# Replacements in a nanobody against a phage head closure protein

An arginine stood out on a strand of the Sphingomonas phage head closure protein, a charged residue amid leucines and valines. The starting nanobody met it with the backbone of CDR3.

Target: MKRGKGLSSRLNNEIEIVRKVETDTGTGGSTESWQVLAKVPAEVICLSGREVLTEKVLQGIRVYRITIRHRTDVSEECQVRYGDEDLNIRAALDPKGQREETVILADTDGALPTR

Starting nanobody: QVQLVESGGGLVQAGDSLRLSCAASGRTDNILAMAWFRQAPGKEREFVAAIFMFINRTYYADSVRGRFTISKDNAKNTVNLRMNSLKSEDTAIYYCAAMDITGSPDTYDLNEYDYWGQGTQVTVSS

The predicted pose of the binder on its target:
Amino acid sequence: MKRGKGLSSRLNNEIEIVRKVETDTGTGGSTESWQVLAKVPAEVICLSGREVLTEKVLQGIRVYRITIRHRTDVSEECQVRYGDEDLNIRAALDPKGQREETVILADTDGALPTR
Amino acid sequence: QVQLVESGGGLVQAGDSLRLSCAASGRTDNILAMAWFRQAPGKEREFVAAIFMFINRTYYADSVRGRFTISKDNAKNTVNLRMNSLKSEDTAIYYCAAMDITGSPDTYDLNEYDYWGQGTQVTVSS
Repeated sequence: MKRGKGLSSRLNNEIEIVRKVETDTGTGGSTESWQVLAKVPAEVICLSGREVLTEKVLQGIRVYRITIRHRTDVSEECQVRYGDEDLNIRAALDPKGQREETVILADTDGALPTR
Repeated sequence: QVQLVESGGGLVQAGDSLRLSCAASGRTDNILAMAWFRQAPGKEREFVAAIFMFINRTYYADSVRGRFTISKDNAKNTVNLRMNSLKSEDTAIYYCAAMDITGSPDTYDLNEYDYWGQGTQVTVSS
């Protein structure tokens, strides 16, 4: 529960937040690409590292809690890039309702390559 | 805040099954995990099972693994504990607990849970 430090001192990592955009080809079809919304400092906590390694059905799936300064443009339609990993967003929440931070729950399960 | 209400306790015979339910209300969208703990007379409250609310990841104490099943119903904001092959040592007050989204991922540690229900008695007679 207690993290012991203020938000600024906990943001020791960096992530990119991306969203899918579709570009009209002018021929009735479209192409998809990923637009970077932001590259931001983050606290990144792995929630599932040991359990993922020991449970065969979940092997290779990583689950993260990611904390950033508050934003309103992050949703389940976005993905997070963290290092070489692409992550699906499962929730993006303002835990205190005070517009100070956004907590993102994200994992590798079903994430689309964004690079 | 979050309120938790347990139900489904009772008196059963050894070998029977029982299903406990925990209904969550209030700001339930901020819950990282829900868990069951139990406390037998004269003993400390101990971990039974936990489930993450945003993924299907479950954890069990060794003493109940294979006999108990934790599950969730996100539409109803409830978590269930199906208890099979009950033994007399399963007699306890069973408590539902919930961990805030900012909590530690140590689901076994009762000190990491922010919200607690009133408890429901399960008594297993021989």

Every structure and every effect on binding here came from computation, not experiment. Numbering is sequential along each chain, and all replacements were in the nanobody. Each step was built on, and compared with, the best design so far, called the reference.

## Step 1: L32->V and S104->D

L32->V in CDR1 with S104->D in CDR3 was predicted to bind far more weakly. Binder L32 had rested on target L105, while S104 only grazed target M1. Valine may have been too short, but the variant had no reliable placement to show this.

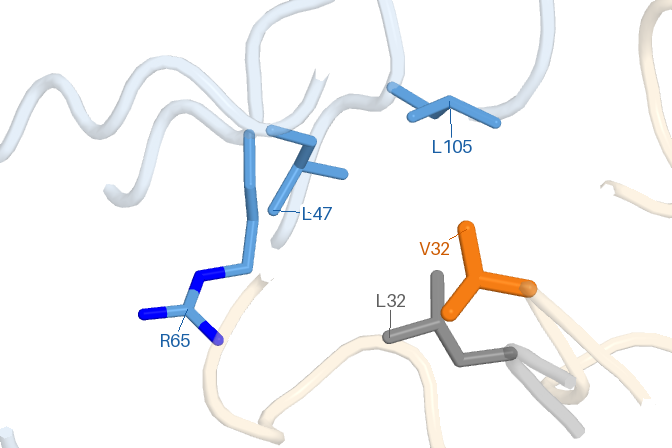
L32->V beside target L47, R65 and L105, with the old side chain gray, the new one orange and the target blue. Dashes in these pictures mark polar contacts in a single prediction; only those that persist from model to model count as bonds in the text.

## Step 2: I55->R and D114->S

I55->R in CDR2 and D114->S in CDR3 were expected to hurt. Binder I55 had covered target V63, whereas D114 had no steady partner. A charge on that nonpolar spot was the likelier culprit, although the modelled complex was too uncertain to tell.

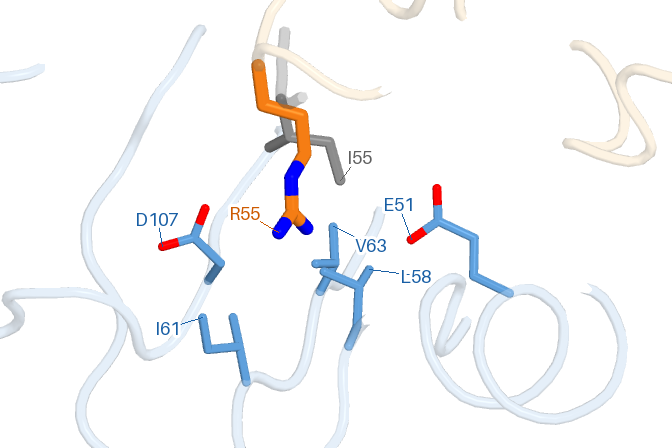
I55->R near target I61, V63 and D107.

## Step 3: F54->H, I101->V and Y108->P

F54->H in CDR2, with I101->V and Y108->P in CDR3, left the score about level. Histidine kept target A91 and L105 but lost L93. Valine retained the backbone hydrogen bond to target R65 and traded L105 for P95. Binder position 108 stayed unengaged. The starting design remained the reference.

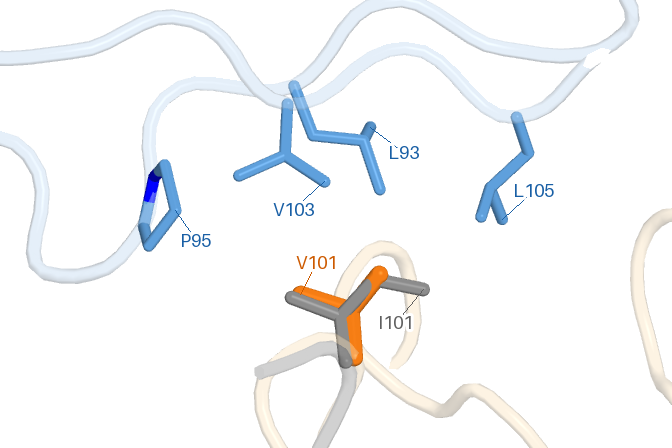
I101->V among target L93, P95, V103 and L105.

## Step 4: M99->L and S104->G

With M99->L and S104->G in CDR3, the nanobody was predicted to bind more tightly and became the reference. Neither new residue held a steady contact. Elsewhere, binder R57 gained packing and a hydrogen bond with target Q59, while binder T102 lost its backbone bond to target R65. The loop may have settled differently, but the contacts offered no clear explanation.

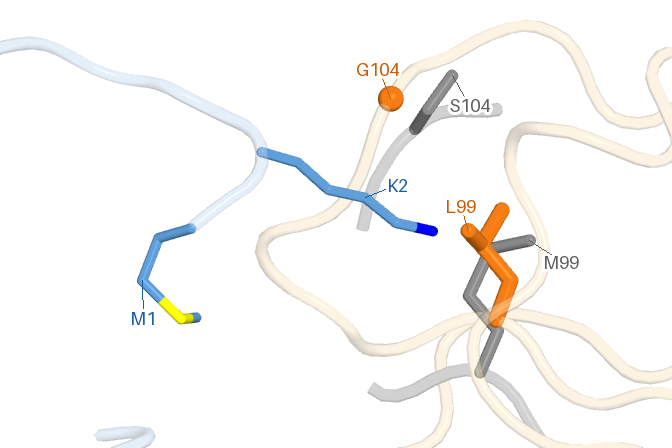
S104->G and M99->L with target M1 and K2.

## Step 5: R27->K, L32->F and Y108->L

R27->K and L32->F in CDR1, plus Y108->L, were inferior by the score. Binder L32 had bridged target L47 and L105; phenylalanine kept only L47, suggesting a poorer fit. Lysine lost a faint touch on target P95, and binder position 108 went from brushing target R50 to resting on E51.

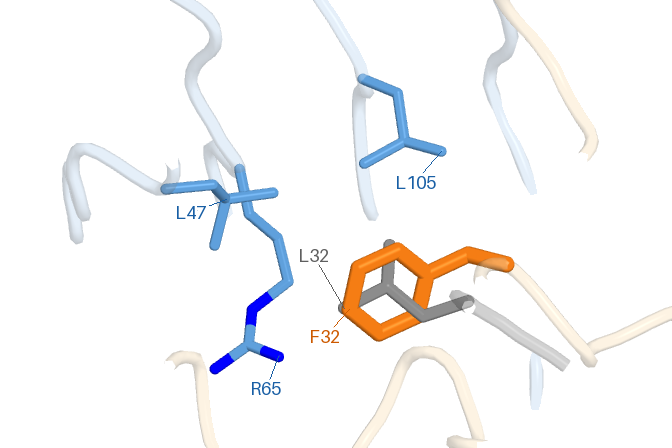
L32->F beside target L47, R65 and L105.

## Step 6: G103->S, D106->N and Y113->Q

The CDR3 replacements G103->S, D106->N and Y113->Q were expected to hurt greatly. Serine lost glycine's backbone bond to target R65, and neutral asparagine could not keep aspartate's salt bridge with target R50. Glutamine merely grazed target L47. The nanobody also shifted, its R57 leaving target Q59. Losing these polar anchors probably mattered.

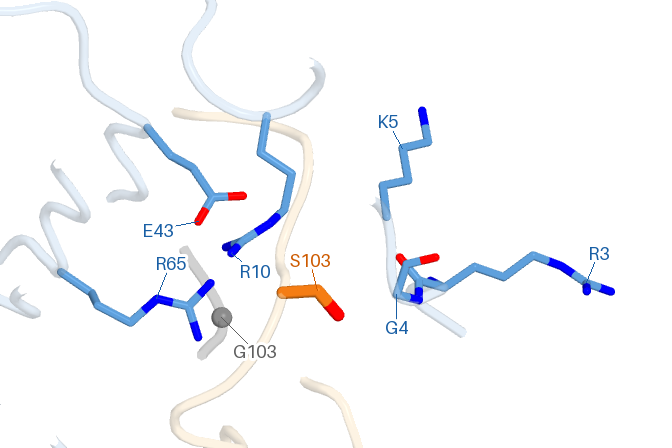
G103->S near target R3, R10 and R65, with the old binder laid onto the new pose.

## Step 7: N30->F, F54->Y and E112->D

N30->F in CDR1, F54->Y and E112->D in CDR3 were superior by the score and were carried forward. Phenylalanine gave up a hydrogen bond to the backbone of target P95 but lay against both P95 and L93. Tyrosine preserved the ring contacts with target A91, L93 and L105, and binder position 112 remained free. Added nonpolar burial may have outweighed binder R57 parting from target Q59.

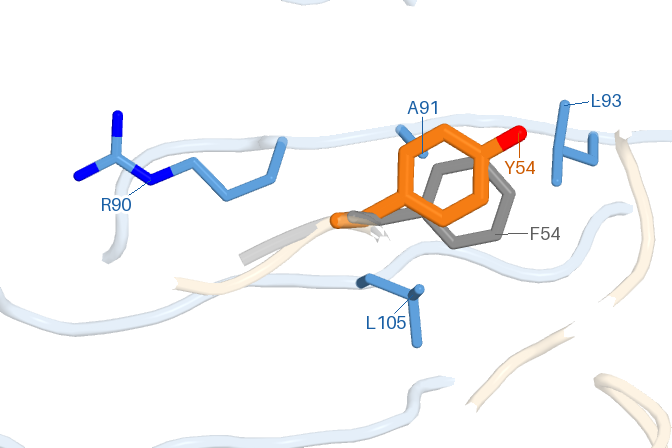
F54->Y against target R90, A91, L93 and L105.

## Step 8: T102->R and Y108->L

Weaker binding was predicted for T102->R and Y108->L in CDR3. Threonine had touched target R3 and P95, bonding to R3 through its backbone. Arginine lost R3 and approached target K96, plausibly causing repulsion. Leucine kept target R50 and added G49, while binder R57 lost a salt bridge to target E51.

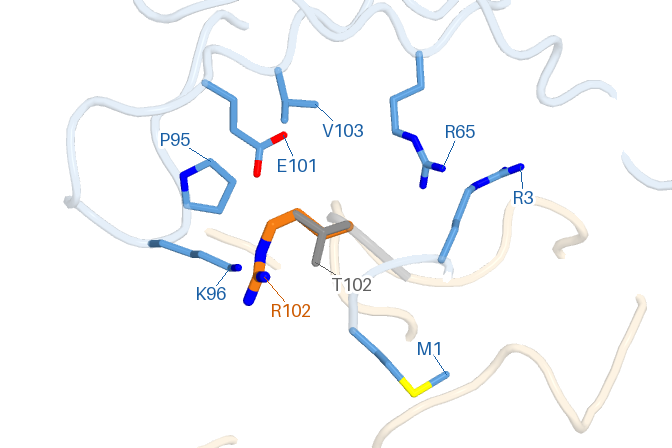
T102->R near target R3, P95 and K96.

## Step 9: Y59->V, I101->M and D112->E

Y59->V in CDR2, with I101->M and D112->E, was far inferior by the score. The nanobody shifted. Methionine reached target P95 but lost L93 and the backbone bond to R65, perhaps because its longer chain displaced the loop. Binder position 59 moved from target E51 to T54, and glutamate just brushed target M1.

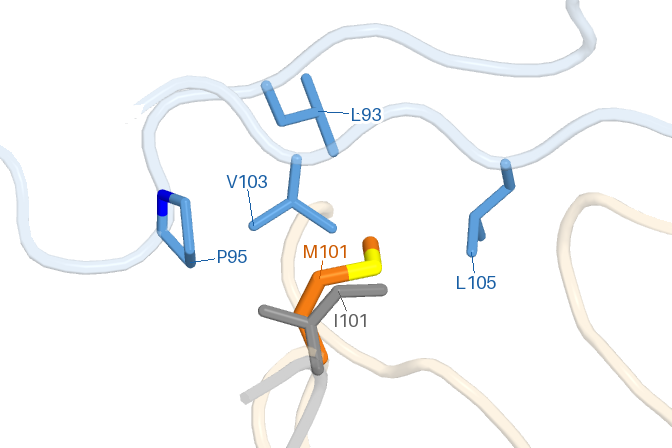
I101->M among target L93, P95, V103 and L105.

## Step 10: G103->N, G104->Y and D112->N

Together, G103->N, G104->Y and D112->N were expected to hurt. Binder N103 kept the backbone bond to target R65 and touched K2. Tyrosine leaned on target M1, whose backbone also bonded to binder N112. Binder P105 gained target L47, but binder I101 lost target L93. With more gained than lost, the contacts explained the outcome poorly.

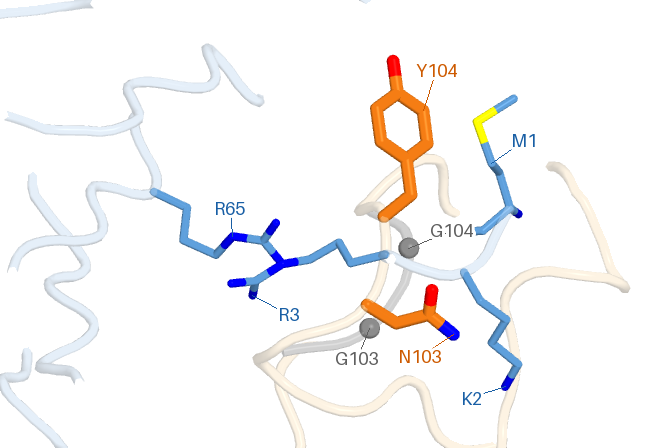
G103->N and G104->Y near target M1, K2, R3 and R65.

## Step 11: I101->Y, T102->V and Y108->H

The variant with I101->Y, T102->V and Y108->H was predicted to bind far more weakly. It could not be placed with confidence. Isoleucine had nestled among target L93, V103 and L105, where tyrosine was possibly too bulky. The contacts of binder T102 with target R3 and P95, and of binder Y108 with target R50, were also at stake.

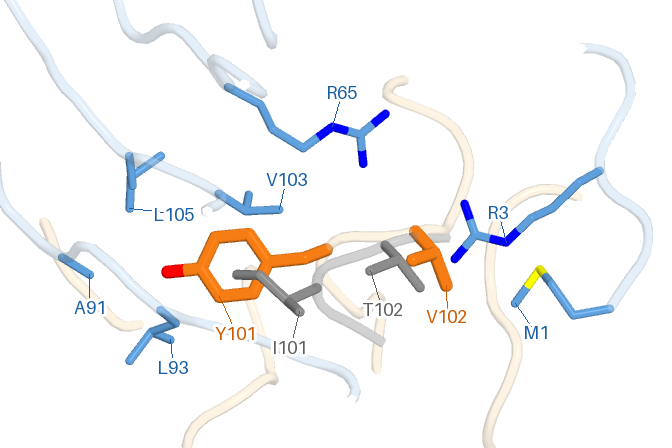
I101->Y and T102->V near target R3, R65, L93 and L105.

## Step 12: F30->D, F52->L and I101->V

F30->D, F52->L in CDR2 and I101->V were expected to help, and all entered the reference. Aspartate left target L93, kept P95 and bonded to the backbone of K96, whose positive charge may have suited it. Valine held the bond to target R65 while touching L93, P95 and V103. Leucine lost target L47 and only skimmed V63. Meanwhile, binder I55 gained target L105 and A106, and binder R27 reached target K96. No single replacement could take the credit.

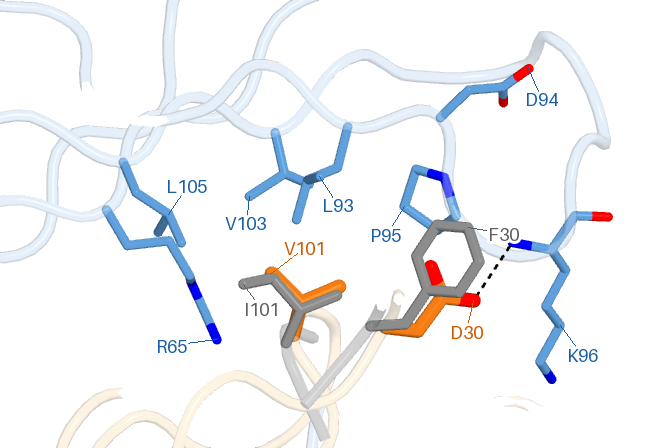
I101->V and F30->D with target R65, L93, P95 and K96.

## Step 13: Y54->M, I55->Y and D106->E

A large loss was predicted for Y54->M, I55->Y and D106->E. Methionine let go of target L93. Tyrosine bonded to target D107 but abandoned L105 and A106. Glutamate lost the salt bridge to target R50 despite keeping the charge, suggesting that reach mattered. Binder R57 and Y59 also lost bonds to the target backbone.

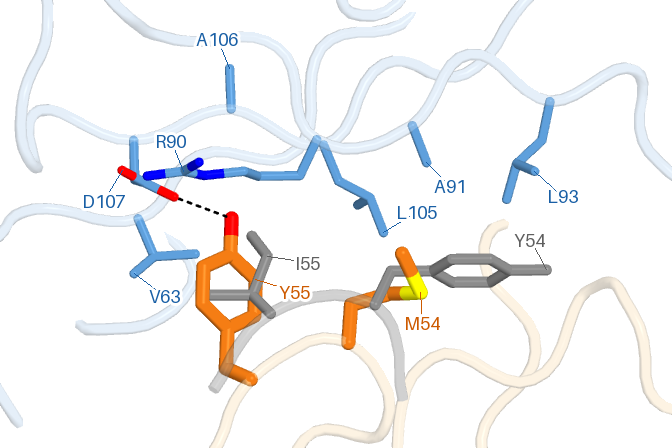
I55->Y and Y54->M beside target V63, L93, L105 and D107.

## Step 14: Y59->Q, V101->Q and D112->Y

By the score, Y59->Q, V101->Q and D112->Y were far inferior. No dependable complex emerged. Binder Y59 had bonded to the backbone of target L47 and lain on G49, while binder D112 had been unengaged. Polar glutamine probably suited valine's nonpolar site between target L93, P95 and V103 poorly.

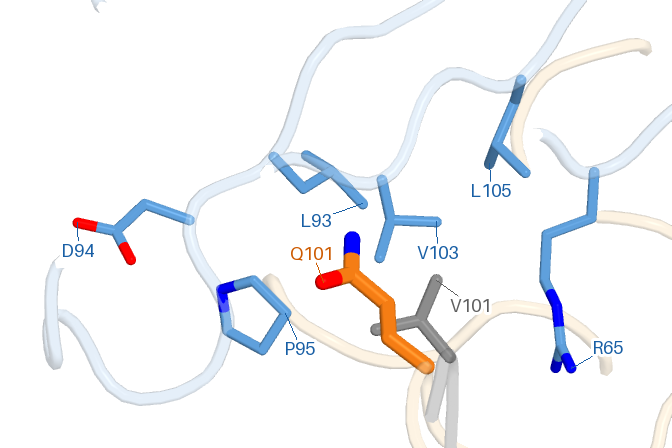
V101->Q near target R65, L93, P95 and V103, with the variant laid onto the earlier pose.

## Step 15: Y54->W and I55->D

Y54->W and I55->D were expected to hurt severely. Tryptophan kept target A91, L93 and L105. Aspartate, however, lost isoleucine's packing on target V63, R90, L105 and A106 and sat near the like-charged D107, making it the likelier cause. Binder Y59 also lost its bond to target L47.

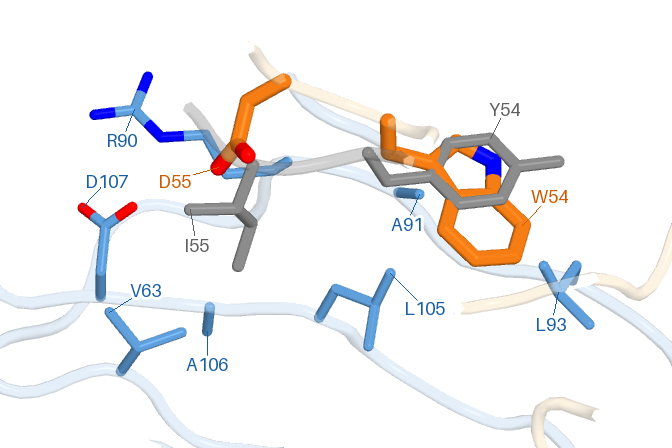
Y54->W and I55->D beside target V63, L93, L105 and D107.

## The resulting design and what the target wanted

The best design came from step 12. It carried N30->D, F52->L, F54->Y, M99->L, I101->V, S104->G and E112->D, had a confidently modelled interface and was predicted to bind far more tightly than the start.

Final nanobody: QVQLVESGGGLVQAGDSLRLSCAASGRTDDILAMAWFRQAPGKEREFVAAILMYINRTYYADSVRGRFTISKDNAKNTVNLRMNSLKSEDTAIYYCAALDVTGGPDTYDLNDYDYWGQGTQVTVSS

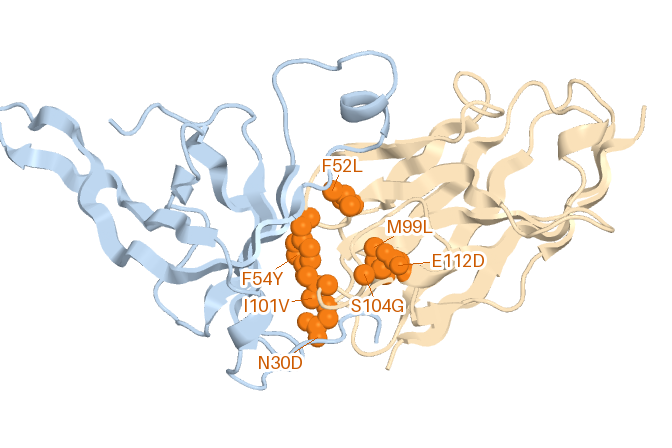
The final complex, with the target pale blue, the binder pale orange and side chains differing from the start as orange spheres.

Because replacements always came in groups, preferences at single positions remained inferences. Over the target's nonpolar patch of L47, V63, L93 and L105, the predictions favored a binder with leucine at 32, an aromatic ring such as tyrosine at 54, isoleucine at 55 and compact valine or isoleucine at 101.

Around that core, they favored backbone bonds from binder V101 and G103 to target R65 and from binder T102 to target R3, plus a salt bridge from binder D106 to target R50. Binder D30, R57 and Y59 supplied hydrogen bonds to the target backbone, and binder Y108 one to target E51.

They disfavored binders with either charge at 55, long or bulky side chains at 101, replacements of G103 or D106, or a positive charge at 102 beside target K96.